# Mutating a nanobody against a SnoaL-like protein

The target is a SnoaL-like domain-containing protein from Mycobacteriaceae: MPVIDVDQLDDVANRLFGAIERGDRAAVAALWSEDVRVWHSGDPRDNDRARALRVIDWFIDATAQRHYEILERQFFDGGFVQQHIVHATGRDGAQIDLRVCIVIKVGADGLITRVDEYFDPEDIAPLLDQVGT

The starting nanobody, numbered sequentially along its chain, is: QVQLVESGGGVVQPGRSLRLSCAASGFTIDTYLMGWYRQAPGKQRELVASILGVSGFTYYADSVKGRFTISRDNSKNTMYLQMNSLKPEDTAVYYCAKSERPGGSGSTLVWGQGTQVTVSS

Structure prediction before any mutation:
């Protein structure tokens, strides 16, 4: 069976995080398989494609700017692990510097099938404080 | 029409518990940032706790961490605030609120009418 190579995995990663930085929801959705499962720290369950896309929509709507500082990206057969800091400014001016370890699996068709995102949930708190604006 | 109806307030002694409910209509609570706010006499309204429906992320003010728990029941379209170990400083009118936008930050809020919580010996 054909195996997705490192260059293809690297391209998927660049397109995903670039799309989130730009707030390009359609580009994010185009990278995900119909049966993708997405898990985040603080959530006890997996999210299906529709719910996971609403989390992306929330993040884009809650922030005025987003930038991914890549610390490390390592490839394994069928996926990659990335360590990064996402720098974001809330629409009320709150600064978020979220240190993340993310594990992403990609199918032979080049579509993302699994995302596991690890971070300290307390670091997202400034985006959840509505009165602070 | 969006409506938020709070219930469960009352007068209790310090150290006791209350559970507040916010029944929502006109929208689905799991698509928005929902919150509990409170206002004591002569003070500004302050955020107590919030819950982001799409992810389950929660926020608690430092003054209530470990004592209060926000939750929701999507089948009843209802948000809750479990308030344990109540103190006189928790005395306030408690309001349920919904962000107009799913993101919440910088958003106009839709408010309920409030429910009084009084903690006194």
């Amino acid at each position: 069976m054909p195996v997705i190579d490192v260059d293809q995995l690297d391209d998927v990663a660049n397109r995903l995080f670039g799309a989130i930085e730009r707030g390009d929801r359609a580009a994010v959705a185009a990278l995900w398989s119909e049966d993708v499962r997405v898990w985040h720290s603080g959530d006890p369950r997996d999210n299906d494609r529709a719910r996971a896309l609403r989390v992306i929509d929330w993040f884009i709507d809650a922030t005025a700017q987003r930038h991914y500082e890549i610390l490390e990206r390592q490839f394994f057969d069928g996926g990659f692990v990335q360590q990064h800091i996402v720098h974001a400014t809330g629409r009320d001016g709150a600064q978020i510097d979220l240190r993340v370890c993310i594990v992403i699996k990609v199918g032979a068709d080049g579509l993302i099938t699994r995302v596991d995102e690890y971070f300290d949930p307390e670091d997202i708190a400034p985006l959840l404080d509505q009165v602070g604006t | 029409q969006v409506q938020l109806v709070e219930s469960g307030g009352g007068v209790v002694q310090p150290g006791r518990s209350l559970r507040l409910s916010c029944a929502a209509s006109g929208f689905t609570i799991d698509t928005y940032l929902m919150g509990w706010y409170r206002q004591a006499p002569g003070k500004q309204r302050e955020l107590v706790a919030s819950i982001l429906g799409v992810s389950g992320f929660t926020y608690y003010a430092d003054s209530v961490k470990g004592r209060f728990t926000i939750s929701r029941d999507n089948s009843k379209n209802t948000m809750y605030l479990q308030m344990n170990s109540l103190k006189p400083e928790d005395t306030a009118v408690y309001y349920c609120a919904k962000s107009e936008r799913p993101g919440g930050s910088g958003s106009t809020l839709v408010w309920g009418q409030g429910t009084q919580v009084t903690v006194s010996s």

All structures and binding effects here are computed rather than measured.

## Design 1

The binder's Leu33, in CDR1, rests against target Leu128 and Gln130, while its CDR3 Gly103 makes backbone hydrogen bonds to target Trp58 and Asp61. How do isoleucine in place of Leu33 and phenylalanine in place of Gly103 affect the bound state?

It is predicted to be greatly destabilised, so the starting sequence remains the template. No reliable pose emerges to show which mutation is responsible.

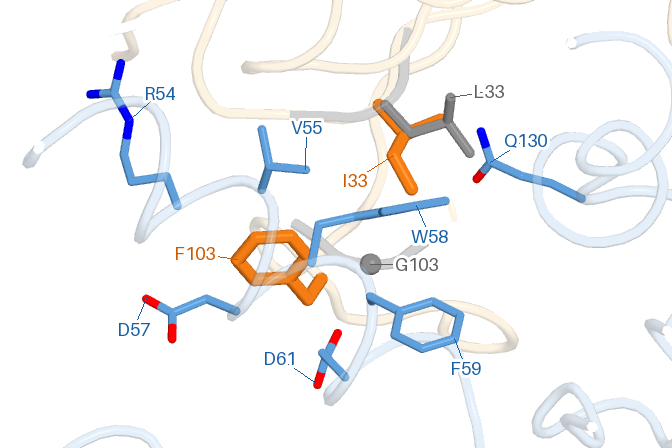
Isoleucine in place of Leu33 and phenylalanine in place of Gly103, overlaid on the earlier pose, with old side chains gray, new ones orange and target residues, including Trp58, Asp61 and Gln130, blue. In every panel, a dashed line is a polar contact in that particular model; the discussion ignores those that don't recur across predictions.

## Design 2

In CDR1, Thr31 only grazes target Arg54. Does asparagine in its place outperform the template?

It does in the prediction, and this design becomes the template. Asn31 hydrogen-bonds to target Arg54, probably because its amide oxygen suits arginine's hydrogen-bond donors.

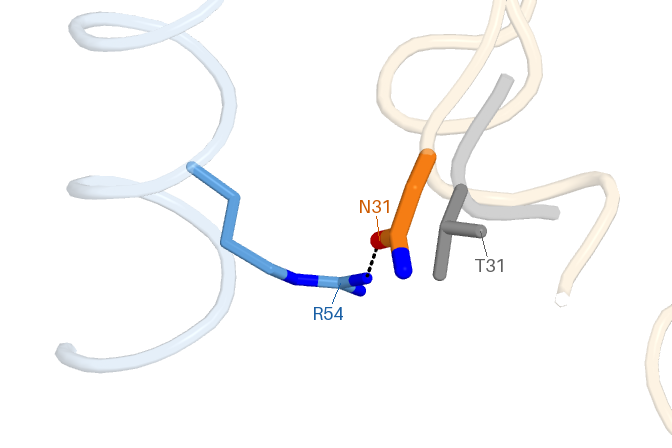
Asparagine in place of Thr31, beside target Arg54.

## Design 3

The binder's Asn31 now bonds to target Arg54, and its CDR3 Pro102 brushes target Trp58 and Asp61. True or false: glutamate in place of Asn31 with lysine in place of Pro102 weakens binding?

True, predicted binding falls. Despite its complementary charge, Glu31 hardly reaches target Arg54, and binder Asp30 loses its salt bridge to that arginine. Lys102 gains no partner, and either mutation could be responsible.

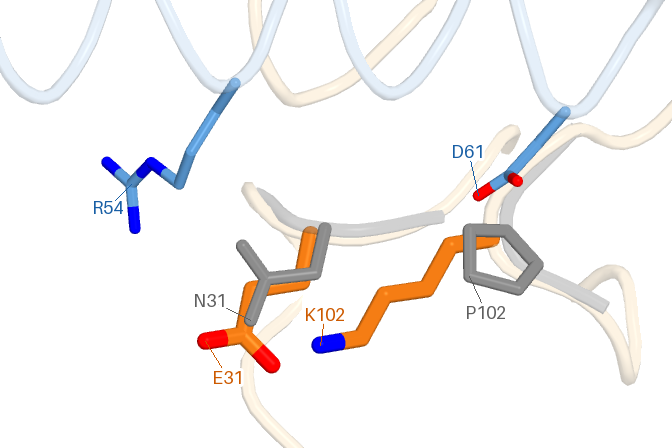
Glutamate in place of Asn31 and lysine in place of Pro102, with target Arg54 and Asp61.

## Design 4

Ser55, in CDR2, lightly touches target His40, Gly42, Asp43, Arg45 and Val55. Does arginine in its place make a weaker binder?

Yes, a far weaker one is predicted, with no dependable pose. A long, positive side chain probably fits poorly in this confined spot near target Arg45.

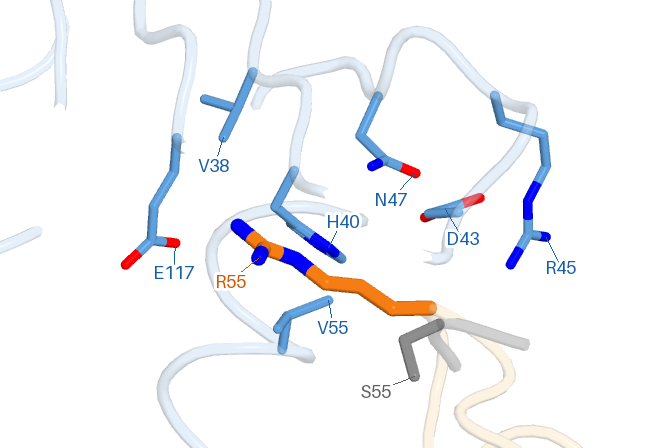
Arginine in place of Ser55, overlaid on the earlier pose near target His40, Asp43, Arg45 and Val55.

## Design 5

With glutamine in place of Asn31, the binder's hydrogen-bond partner for target Arg54, would the complex be more or less stable?

Less stable, as modelled. Gln31 finds no lasting contact, and binder Asp30 again loses its bridge to target Arg54. Both side chains are amides, so length seems to matter.

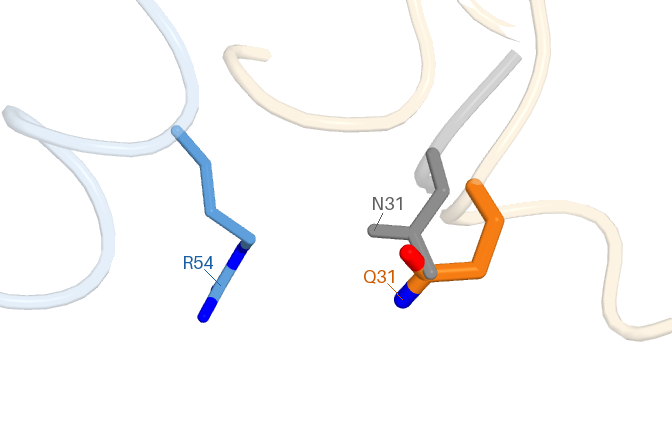
Glutamine in place of Asn31, with target Arg54.

## Design 6

Ser107, in CDR3, just reaches target Gly132. What does arginine in its place do to the bound state?

It destabilises the modelled complex. Arg107 adds no contact, while polar links from binder Asp30, Tyr37 and Arg101 disappear. These losses may outweigh a new hydrogen bond between binder Gly53 and target Arg45.

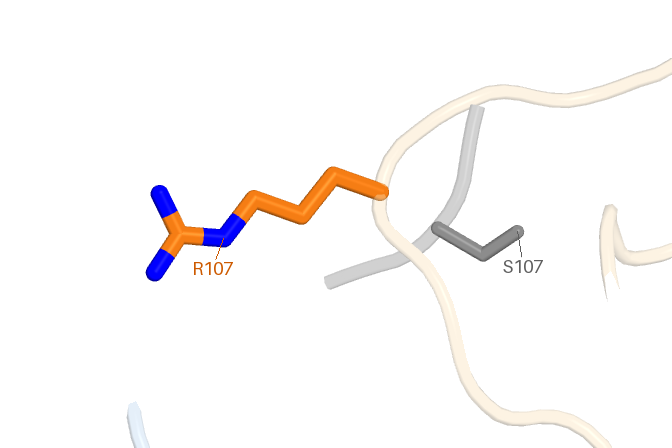
Arginine in place of Ser107, with the old binder overlaid on the new pose and no target residue near enough to draw.

## Design 7

CDR2's Gly56 skims target Gly42 and Arg45, and the backbone of CDR3's Gly103 bonds to target Asp61. Do proline in place of Gly56 and serine in place of Gly103 beat the template?

Yes, computed binding improves, and both mutations are carried forward. Pro56 leans on target Asp43. Ser103 keeps the backbone bond, adds another hydrogen bond to target Asp61 and contacts target Ala62. Proline may also stiffen its loop, but neither mutation can be credited alone.

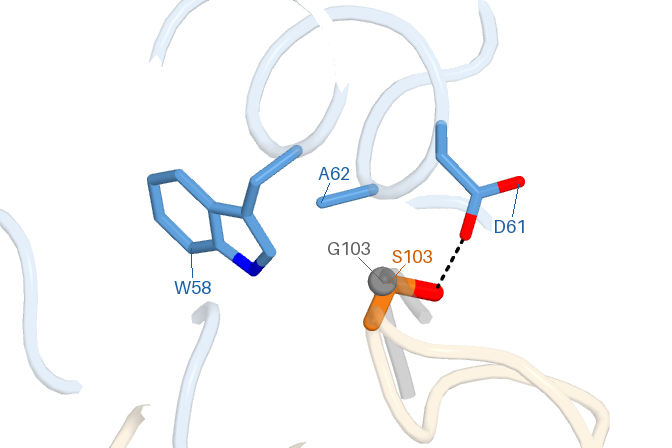
Serine in place of Gly103, with target Trp58, Asp61 and Ala62.

## Design 8

The binder's Ser55 now only brushes target Arg51. Does alanine in its place weaken binding?

No, predicted binding strengthens, and alanine joins the template. Ala55 lightly touches target Arg51 and Val55, and binder Val54 gains packing against target Trp58. Given arginine's result, this spot seems to prefer something small and nonpolar.

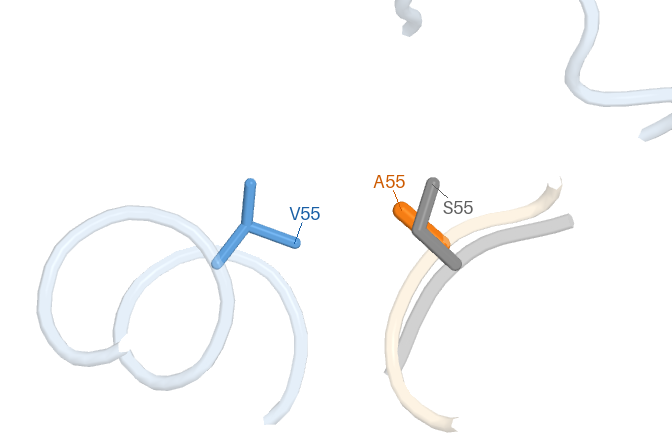
Alanine in place of Ser55, beside target Val55.

## Design 9

Ser105, in CDR3, lies against target Arg91. Would glycine in its place make the complex more or less stable?

The computed complex is less stable. Gly105 merely grazes target Gln130 and Val131. Removing the side chain probably costs useful packing and loosens the loop.

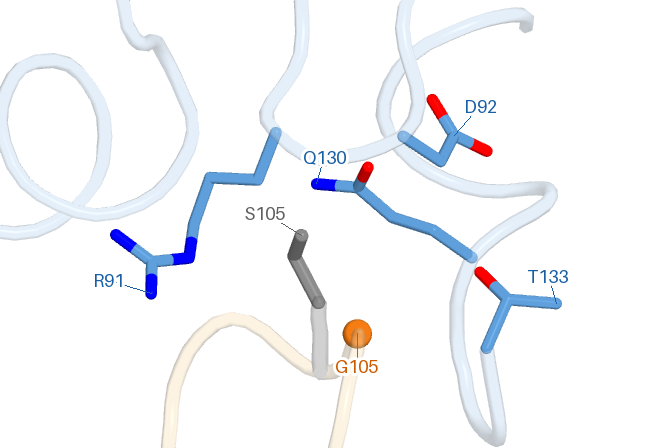
Glycine in place of Ser105, with target Arg91, Asp92 and Gln130.

## Design 10

The binder's Asn31 bonds to target Arg54, while its CDR2 Val54 packs against target Arg54, Val55 and Trp58. Is it true that glycine in place of Asn31 with threonine in place of Val54 binds less well?

It is, according to the prediction. Gly31 holds no steady contact. Thr54 retains a backbone bond to target Arg51 but loses target Val55 and Trp58, perhaps because its hydroxyl suits them poorly. Both mutations may contribute.

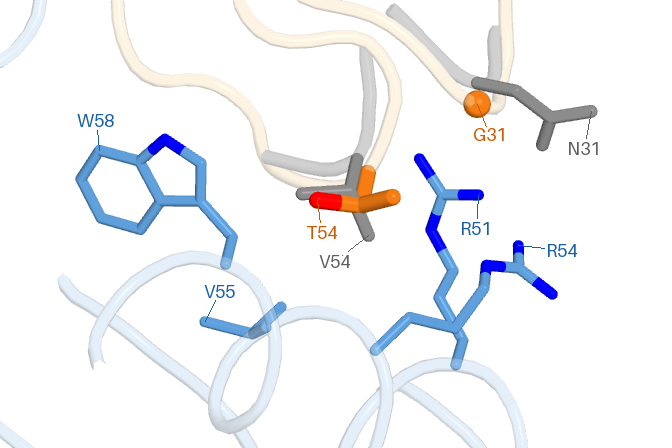
Glycine in place of Asn31 and threonine in place of Val54, with target Arg51, Arg54, Val55 and Trp58.

## Design 11

CDR1's Asp30 forms salt bridges with target Arg51 and Arg54, whereas CDR2's Thr58 scarcely meets target Ala125 and Leu128. How do tyrosine in place of Asp30 and glycine in place of Thr58 affect the bound state?

They are predicted to destabilise it. Tyr30 packs against and hydrogen-bonds to target Arg54, but both salt bridges vanish. The lost charge is a plausible cause, though the glycine may also matter.

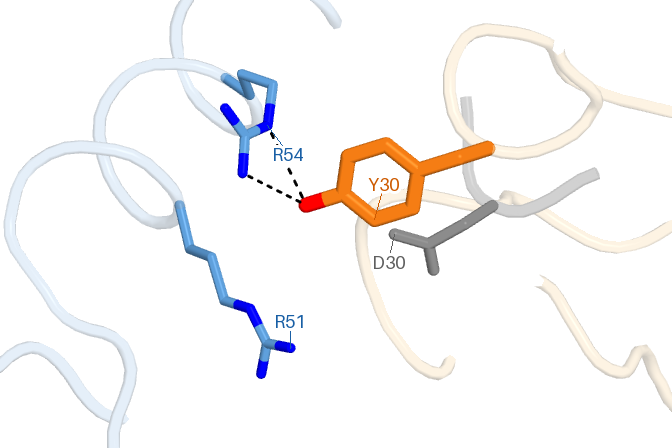
Tyrosine in place of Asp30, with target Arg51 and Arg54.

## Design 12

Does threonine in place of the binder's Ser105, which rests on target Arg91, outperform the template?

No, predicted binding is on par, and serine stays. Thr105 keeps that contact and adds target Gln130. Set beside glycine's result, this suggests that either small hydroxyl side chain serves.

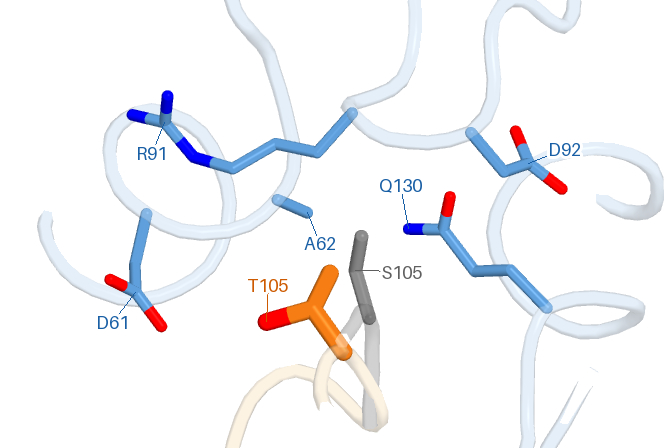
Threonine in place of Ser105, with target Arg91, Asp92 and Gln130.

## Design 13

The binder's Pro102 makes only glancing contact with target Trp58. True or false: histidine in its place reduces binding?

True, as modelled. His102 has no stable partner, and binder Tyr59 loses contact with target Ala125. Proline may help by shaping CDR3, which would also fit the earlier design carrying lysine here.

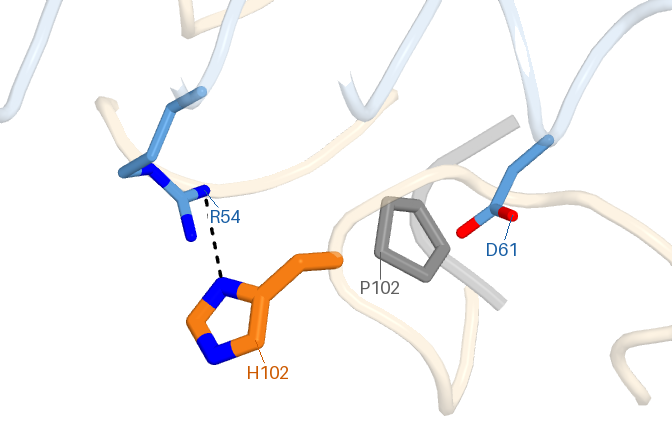
Histidine in place of Pro102, with target Arg54 and Asp61.

## Design 14

Phe57, in CDR2, nestles among target Trp58, Phe119 and Ile124. Does valine in its place make a weaker binder?

Yes, predicted binding drops sharply. Val57 touches target Ile124 and Leu128 but neither aromatic residue. This hydrophobic patch apparently needs a larger side chain to span it.

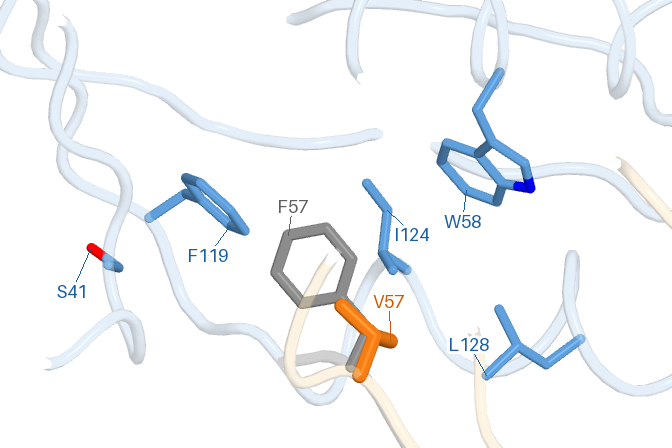
Valine in place of Phe57, with target Trp58, Phe119, Ile124 and Leu128.

## Design 15

The binder's Thr58 sits at the fringe of target Ala125 and Leu128. Would tryptophan in its place give a more or less stable complex?

A less stable one is predicted. The ring only skims those residues and target Pro121 and Glu122. The contacts do not explain the decline.

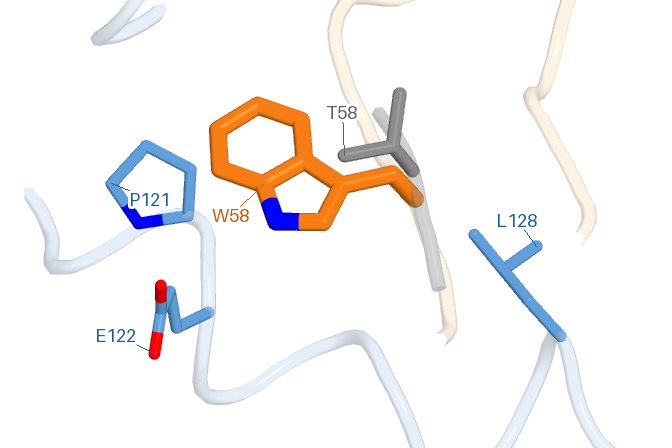
Tryptophan in place of Thr58, with target Pro121, Glu122 and Leu128.

## Design 16

The binder's Val54 covers target Arg54, Val55 and Trp58, and its backbone bonds to target Arg51. How does aspartate in its place affect the bound state?

The modelled complex is strongly destabilised. Asp54 gains a salt bridge to target Arg51 but gives up valine's contacts, and binder Asp30 and Gly53 lose backbone hydrogen bonds. As with threonine, polarity seems unwelcome on this patch.

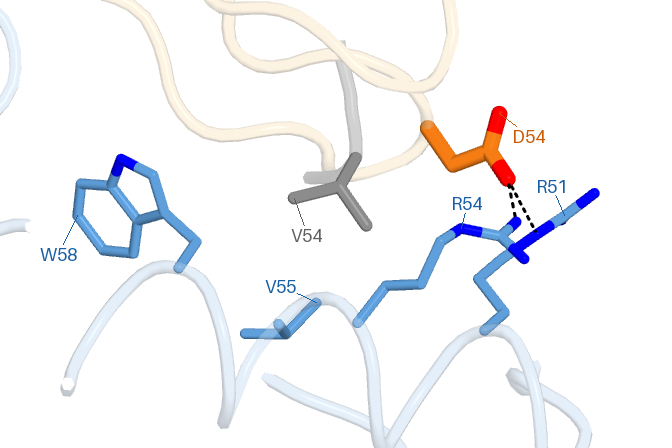
Aspartate in place of Val54, with target Arg51, Arg54, Val55 and Trp58.

## Design 17

In CDR2, Ser50 hydrogen-bonds to the backbone of target Leu128, and Gly53's backbone bonds to target Arg51. Do arginine in place of Ser50 and tyrosine in place of Gly53 improve on the template?

No, computed binding is far worse. Arg50 bonds to the target backbone at Leu128 and Val131, and Tyr53 does so at Arg54, yet binder Leu33, Leu47 and Val54 all lose packing. The combined bulk may prise the surfaces apart.

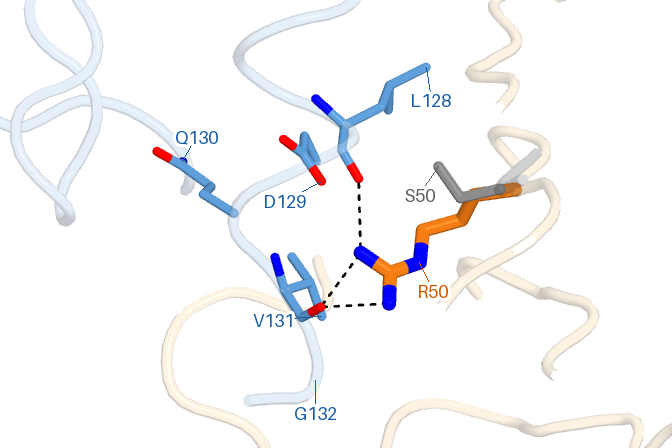
Arginine in place of Ser50, with target Leu128 through Gly132.

## Design 18

CDR2's Leu52 presses on target Trp58 and Leu128, and its Val54 on target Arg54, Val55 and Trp58. Is it true that methionine in place of Leu52 with aspartate in place of Val54 weakens binding?

Yes, by a large predicted margin. Met52 keeps only target Trp58. Asp54 bridges to target Arg45 and Arg51 but again loses the hydrophobic contacts. Since aspartate alone fares badly, it probably accounts for much of the drop.

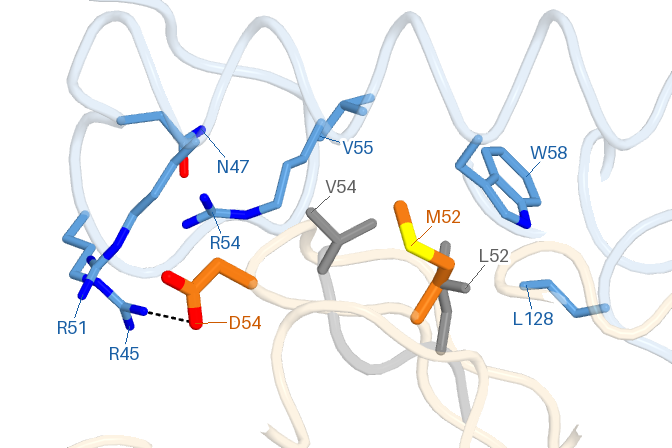
Methionine in place of Leu52 and aspartate in place of Val54, with target Arg45, Arg51, Trp58 and Leu128.

## What the predictions favor

Design 8 ranks best, with asparagine in place of Thr31, alanine in place of Ser55, proline in place of Gly56 and serine in place of Gly103. It is predicted to bind far better than the start, although confidence in its interface is moderate.

Its sequence is: QVQLVESGGGVVQPGRSLRLSCAASGFTIDNYLMGWYRQAPGKQRELVASILGVAPFTYYADSVKGRFTISRDNSKNTMYLQMNSLKPEDTAVYYCAKSERPSGSGSTLVWGQGTQVTVSS

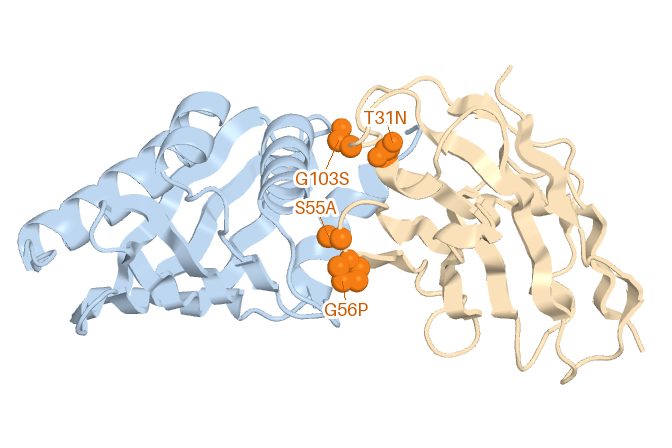
The final complex, with the target pale blue, the binder pale orange and side chains that differ from the start as orange spheres.

The predictions favor a hydrophobic centre in CDR2: aromatic Phe57 against target Trp58, Phe119 and Ile124, nonpolar Val54 against target Val55 and Trp58, and Leu52 reaching target Leu128.

Around that centre, they favor short polar side chains. Binder Asp30 pairs with target Arg51 and Arg54, and binder Asn31 bonds to the latter. In CDR3, Arg101 and Ser103 engage target Asp61, while serine or threonine at 105 meets target Arg91.

They also favor keeping binder position 55 small and 102 a proline. The mutations to avoid are those that shrink the binder's Phe57, make Val54 polar, lengthen Asn31, or add bulk at 55, 58 or 107. In these designs, new salt bridges and hydrogen bonds do not make up for losing the central packing.